# Designing a Nanobody Against a Streptomyces Acyl Carrier Protein

Target, an acyl carrier protein from Streptomyces: MTDSYRMISDRLRDYFGIAEALITADRTFKDLEVDSITLVELLVILEEDTGIQLSQDATALSTDLTLQQAAHFLDQACKSPTAAAGTK

Starting nanobody binder, numbered sequentially along the chain: QVQLQESGGGLVQPGGSLRLSCTASESSSSIVVVGWYRQISGKERELVARIRLGDDTTDYSDSVKGRFTITRDNTKNTVYLQMNSLKRGDTAVYYCNALLALDTGVDNIWGQGTQVTVSS

A model of the two together, with the target as the first chain:
């Protein structure tokens, strides 16, 4: 998992038809006219693509988030469960 | 607000069947996806099956494909998980989850869980 921003931006372009020129890291989903239903659909698409369970943290998602913040959310969700496997 | 109530768990022998039910406390157009997750003792919660309410598209984990079926009955605000050919490895607490599209945000709602135990 090395490019969560690219995964998000590609899906916004390819599944939802958002013009590539409008897709920048500092824009919010609201800026791109992405509503909350579309945000849920994006969450599901990302789960299918990554195999990682994102729905447990879905309340962190909002149309007020920037794309960079959403990429950070995906990066955090893609980390291995490390609590039980800690370095001790 | 919307609450989820699970039922149908219990003790069953290997090869047996159970049907889980997840009933929403009220009809709501905000509910977009309903799914079943399970937590096997000592493991993280994992997706079992889900259904998108807009078009009834379903998705299943590989471990349950061909054995489990998710369906819904809109007249009862209920989603079902039919579990056939149960194995000891299916023993877990099963949770219902709903993903909601609110005005500006996404929410999820979890049931309290129902125990399924497959043992002879």
């Amino acid at each position: 998992m090395t490019d969560s921003y690219r995964m998000i931006s590609d899906r916004l372009r390819d599944y939802f038809g958002i013009a590539e020129a409008l897709i920048t890291a500092d824009r919010t989903f609201k800026d791109l006219e992405v509503d909350s239903i579309t945000l849920v659909e994006l969450l599901v698409i990302l789960e299918e693509d990554t195999g990682i369970q994102l729905s447990q943290d879905a309340t962190a998602l909002s149309t007020d988030l920037t794309l960079q913040q959403a990429a950070h959310f995906l990066d955090q969700a893609c980390k291995s469960p490390t609590a039980a496997a800690g370095t001790k | 607000q919307v609450q989820l109530q699970e039922s149908g768990g219990g003790l069953v022998q290997p090869g047996g069947s159970l049907r889980l039910s997840c009933t929403a406390s009220e009809s709501s157009s905000s509910i977009v996806v309903v799914g079943w997750y399970r937590q096997i003792s000592g493991k993280e919660r994992e997706l079992v099956a889900r259904i998108r309410l807009g078009d009834d598209t379903t998705d299943y984990s590989d471990s349950v494909k061909g054995r489990f079926t998710i369906t819904r009955d809109n007249t009862k605000n209920t989603v079902y998980l039919q579990m056939n050919s149960l194995k000891r490895g299916d023993t877990a607490v099963y949770y219902c989850n709903a993903l909601l599209a609110l005005d500006t945000g996404v929410d999820n709602i979890w049931g309290q869980g129902t125990q399924v135990t497959v043992s002879s």

All structures and outcomes here are computed predictions, untested by experiment.

## Trial 1: D103Y

The starting design is the first reference. D103Y replaces an aspartate in the binder's CDR3 that only grazes target S36. The modelled interaction gets weaker. Tyrosine makes the same marginal contact, so the contacts do not explain the loss.

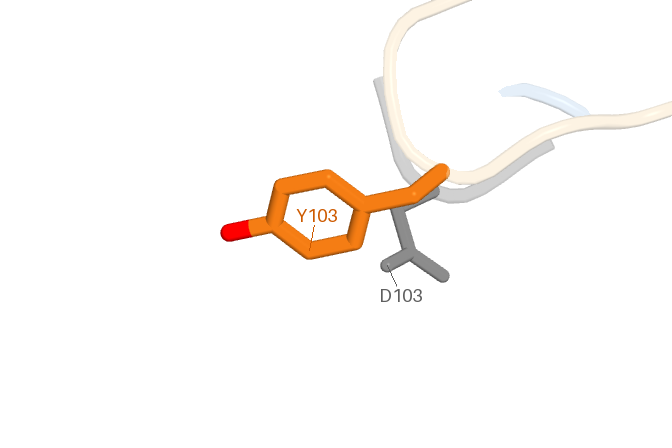
D103Y, with no target residue near enough to draw; close-ups show old side chains in gray, new ones in orange and target residues in blue. In every panel, a dashed line is a polar contact in that particular model; the discussion ignores those that don't recur across predictions.

## Trial 2: V32N and V106R

Binder V32, in CDR1, rests against target V40. V106, in CDR3, sits among target L39, V40, A58 and L61 and shares a backbone hydrogen bond with L61. With both mutated, the modelled interaction becomes far weaker, and no reliable binding mode emerges. Burying a charged arginine among nonpolar residues is a plausible cause, though asparagine may contribute.

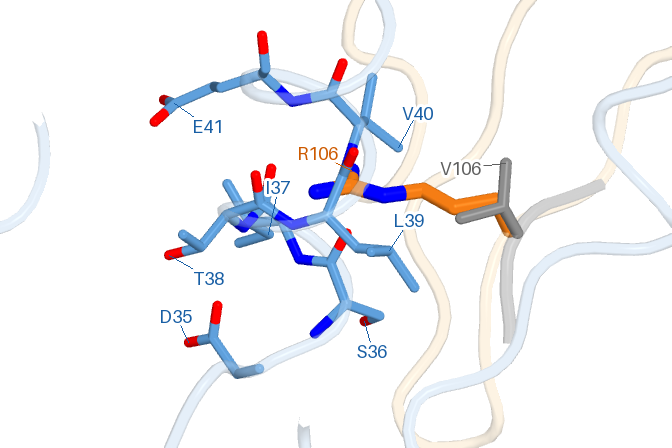
V106R laid onto the reference pose, with target residues D35 through E41.

## Trial 3: G54R, T104K and V106I

Binder G54, in CDR2, has no stable contact. T104, in CDR3, makes backbone hydrogen bonds with target S62 and T63, and V106 fills the patch around L39. The modelled interaction gets stronger, making this the new reference.

R54 forms a salt bridge with target E41. K104 keeps the hydrogen bonds and pairs with target D64, despite the like charge of target K30 nearby. I106 keeps valine's packing but loses its hydrogen bond, and binder V32 now also reaches target I37. Positive charge probably suits this acidic surface, but no single mutation can be credited.

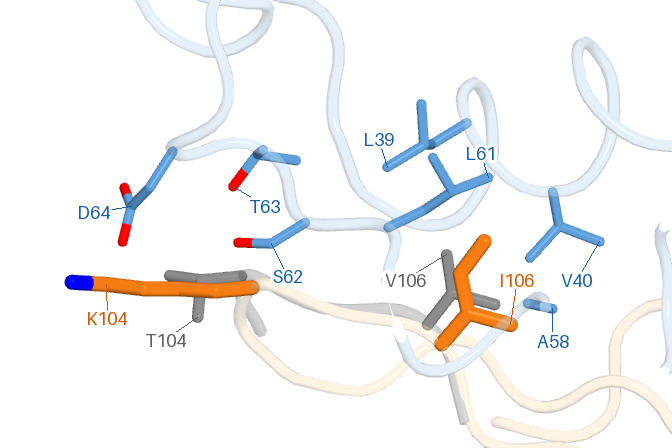
V106I and T104K, with target L39, V40, A58 and L61 through D64.

## Trial 4: R50F

In the reference, binder R50 of CDR2 forms salt bridges with target E47 and E48, lies against V44 and hydrogen bonds to its backbone. Phenylalanine leaves the modelled interaction much weaker, with no dependable pose. The ring can supply neither charge nor hydrogen bonds, which suggests that arginine anchors this part of the interface.

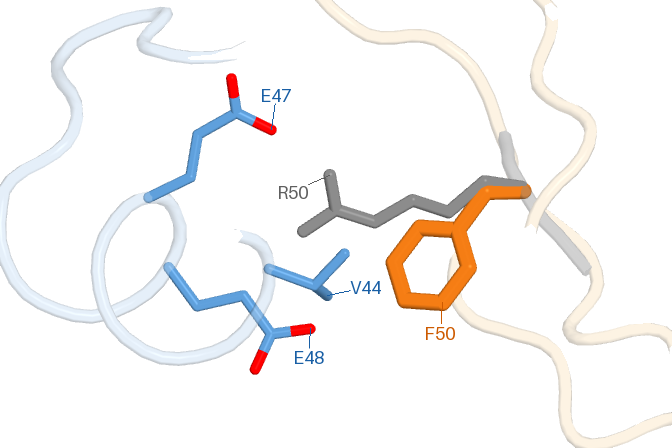
R50F laid onto the reference pose, with target V44, E47 and E48.

## Trial 5: A101I and G105L

Both positions lie in the binder's CDR3. A101 nestles against target S36 and I37, while G105 brushes S36, L61 and S62. The modelled interaction weakens sharply, and the binder cannot be placed reliably. The loop probably lacks room for one or both larger side chains.

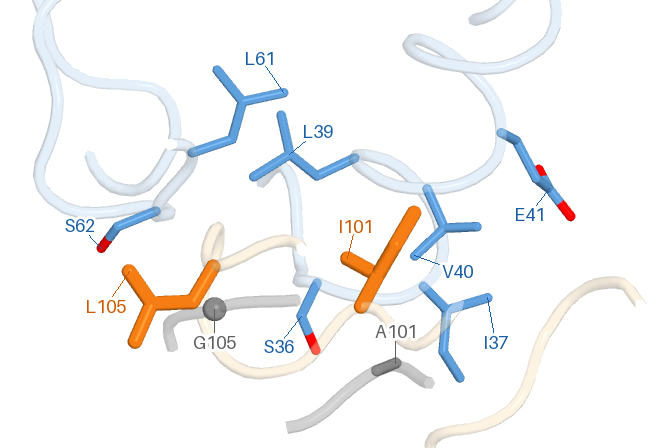
A101I and G105L laid onto the reference pose, with target residues including S36, I37, L61 and S62.

## Trial 6: K104Y

Binder K104 pairs with target D64 and makes backbone hydrogen bonds with S62 and T63. With tyrosine there, the modelled interaction is weaker. The bonds to T63 survive, but the S62 and D64 contacts disappear. A flexible, positive side chain seems to suit this spot better than a neutral ring.

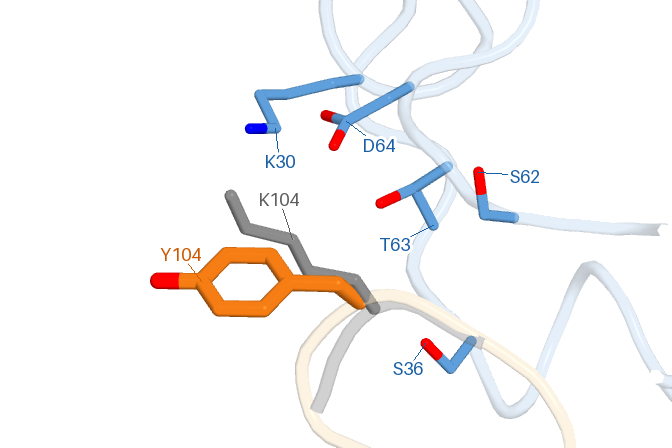
K104Y, with target K30, S36, S62, T63 and D64.

## Trial 7: R54K

R54K shortens the binder side chain that pairs with target E41 while keeping its charge. The modelled interaction is about the same, and the reference stays. Lysine hardly reaches E41, so that salt bridge appears to contribute little.

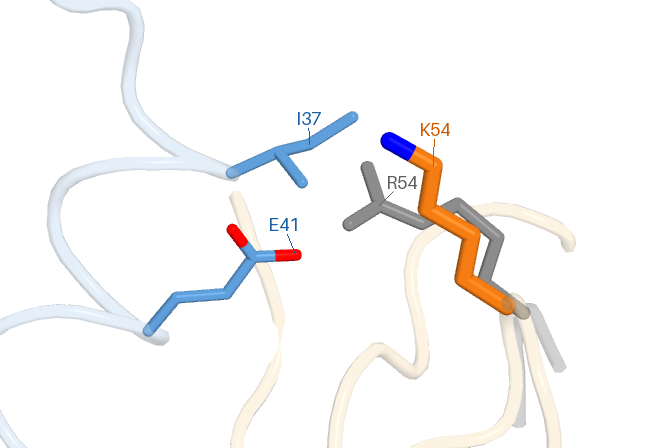
R54K, with target I37 and E41.

## Trial 8: V32I, L99V and L102Q

Binder V32 contacts target I37 and V40. In CDR3, L99 lies against target V40 and S55, and L102 makes a backbone hydrogen bond with S36. Together, the mutations weaken the modelled interaction.

I32 and Q102 preserve the old contacts, but V99 reaches only V40. Elsewhere, binder K104 loses target S62 and D64, while binder L47 gains a backbone hydrogen bond with target Q53. Reduced packing at 99 is a plausible cause, though it is not isolated.

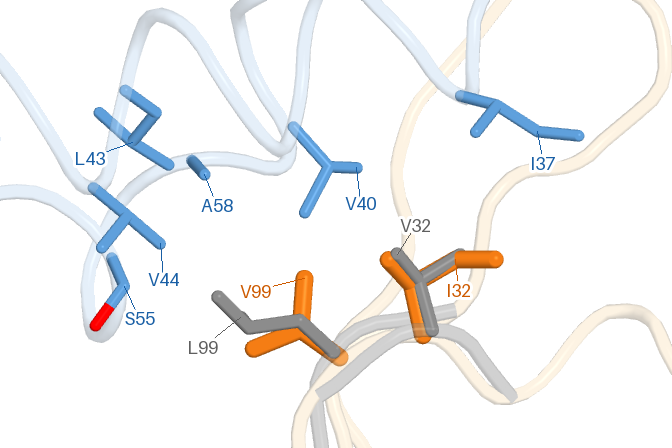
V32I and L99V, with target I37, V40, L43, V44, S55 and A58.

## Trial 9: L99Y

L99Y puts an aromatic ring in place of the binder leucine that touches target V40 and S55. A stronger modelled interaction results, and this becomes the reference.

Y99 packs against target V40, L43, V44, S55 and A58, and hydrogen bonds to E47 and the S55 backbone. Binder V33 gains target V44, and binder R52 pairs with target E48, although I106 loses target A58, K104 loses target S62, and N108 trades its hydrogen bond to target S55 for packing. Tyrosine probably helps by filling the space between helices while offering a hydroxyl to the polar rim.

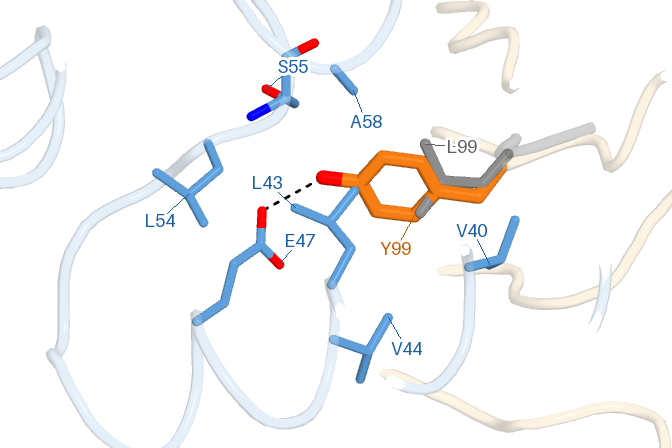
L99Y, with target V40, L43, V44, E47, L54, S55 and A58.

## Trial 10: R54N and Y99V

These mutations replace binder R54, paired with target E41, and Y99, with its broad contacts around V40 and S55. The modelled interaction gets far weaker.

N54 still hydrogen bonds to E41, but V99 touches only V40. Binder V33, Y37 and I106 also lose their packing on target V44, Q53 and L61, respectively. Given the earlier results at both positions, losing tyrosine is the likelier cause.

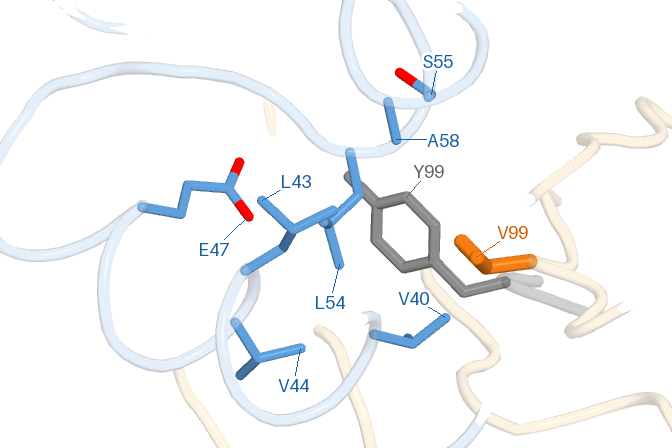
Y99V, with target V40, L43, V44, E47, L54, S55 and A58.

## Trial 11: V32Q

V32Q makes a polar residue of the binder valine lying against target I37 and V40. Little changes in the modelled interaction, so the reference is kept. Q32 retains only I37, while binder Y99 adds packing on target E47. Position 32 apparently tolerates some polarity, which points toward V106R as the main problem in trial 2.

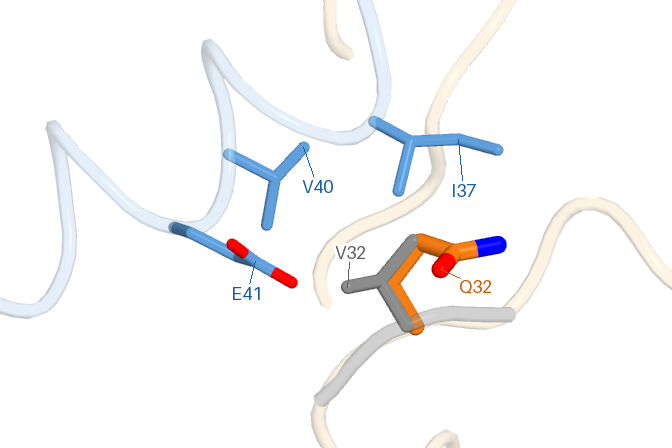
V32Q, with target I37, V40 and E41.

## Trial 12: R52V and A101K

Binder R52, in CDR2, forms a salt bridge with target E48, and A101 sits against target S36 and I37. The modelled interaction is much weaker after these mutations, and no convincing pose remains. Lost charge pairing, crowding by lysine or both could be responsible.

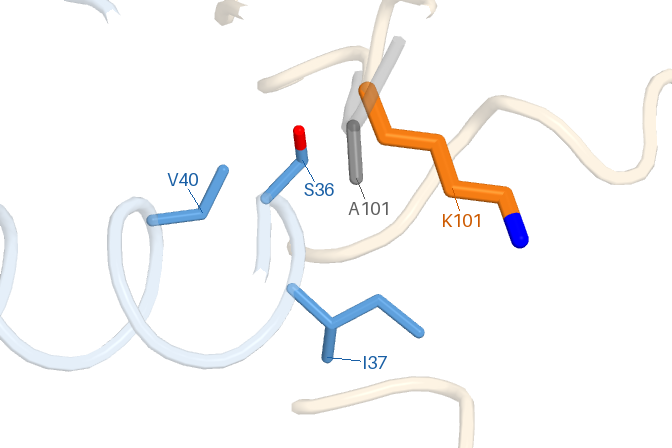
A101K, with target S36, I37 and V40.

## Trial 13: K104R, D107G and N108S

In the binder's CDR3, K104 binds target T63 and D64, D107 grazes target T59, and N108 leans on target S55. The modelled interaction holds roughly steady, and the mutations are not carried forward.

R104 keeps the T63 hydrogen bonds but not the D64 salt bridge. G107 has no lasting contact, and S108 hydrogen bonds to the S55 backbone. Binder D103 and G105 gain backbone hydrogen bonds with target S36, and I106 reaches target L43. Gains and losses may cancel.

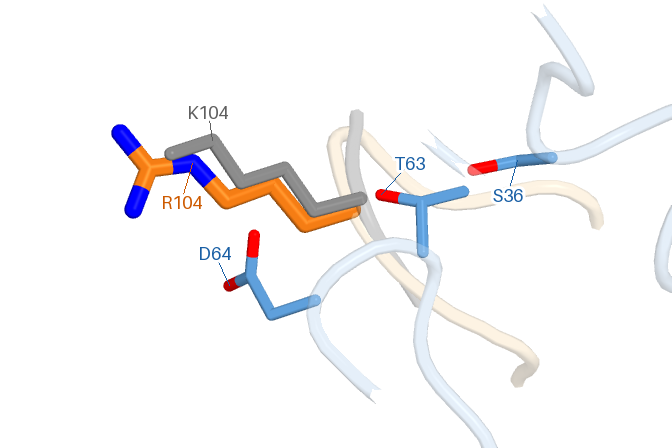
K104R, with target S36, T63 and D64.

## Trial 14: V33G

V33G removes the side chain of a binder CDR1 residue that rests on target V44. The modelled interaction weakens greatly, leaving no trustworthy pose. Besides giving up that packing, glycine may loosen the binder's own structure.

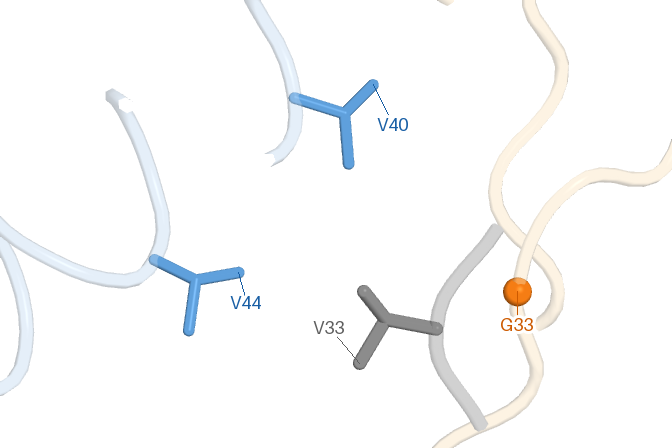
V33G, with target V40 and V44.

## Trial 15: D55S and T57S

Binder D55 and T57 lie in CDR2, and neither touches the target consistently. With serine at both, the modelled interaction gets stronger, and the design becomes the reference.

The serines make no stable contact either. Binder R54 trades its salt bridge with target E41 for packing on I37, and Y99 adds packing on target E47. Removing a negative charge near an acidic target may help, but the contacts offer no clear explanation.

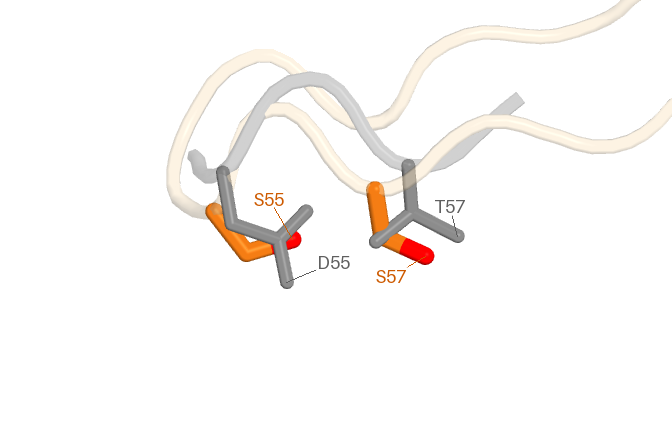
D55S and T57S, with no target residue near enough to draw.

## Trial 16: R52Q and G105A

Binder R52 now forms salt bridges with target E41 and E48, while G105 skims target S36, L61 and S62. The pair of mutations makes the modelled interaction weaker.

Q52 only brushes E41 and V44, and A105 keeps glycine's light contacts. Binder I106 gains a backbone hydrogen bond with target L61, but K104 loses target D64 and sits near the like-charged K30. The missing salt bridges are the likely cause, though alanine's effect cannot be separated.

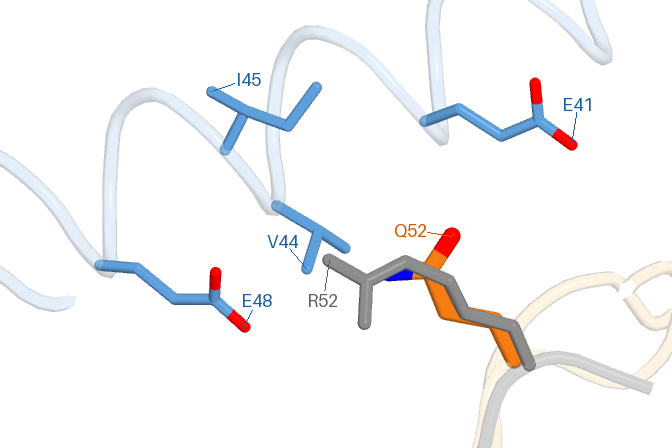
R52Q, with target E41, V44, I45 and E48.

## What the target favors

The best design comes from trial 15 and carries G54R, D55S, T57S, L99Y, T104K and V106I. Its modelled interaction is far stronger than the starting design's, with moderate confidence in the predicted interface.

Final nanobody: QVQLQESGGGLVQPGGSLRLSCTASESSSSIVVVGWYRQISGKERELVARIRLRSDSTDYSDSVKGRFTITRDNTKNTVYLQMNSLKRGDTAVYYCNAYLALDKGIDNIWGQGTQVTVSS

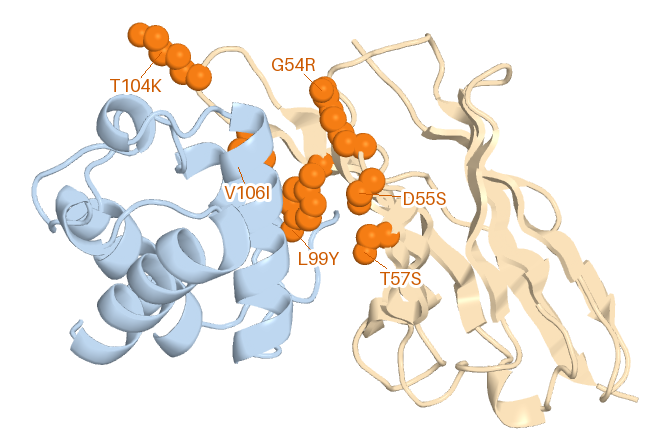
The final complex, with the target in pale blue, the binder in pale orange and mutated side chains as orange spheres.

The predictions favor covering the target's nonpolar surface around L39, V40, L43, V44 and L61. In the binder, that means tyrosine at 99, which also hydrogen bonds to target E47 and S55, valine at 33, and a branched hydrophobic residue at 106. They also favor meeting target E41, E47 and E48 with arginines at binder 50 and 52, and a positive residue at binder 104, whose backbone holds target T63. Binder positions 32 and 54 accept some variation, and serines at 55 and 57 are favored as a pair.

The clearest things to avoid are phenylalanine at binder 50, glycine at 33 and tyrosine at 103 or 104. On evidence from combined mutations only, the predictions also disfavor valine at 99, a neutral residue at 52, charge at 106, and bulk at 101 or 105, where CDR3 runs close to target S36.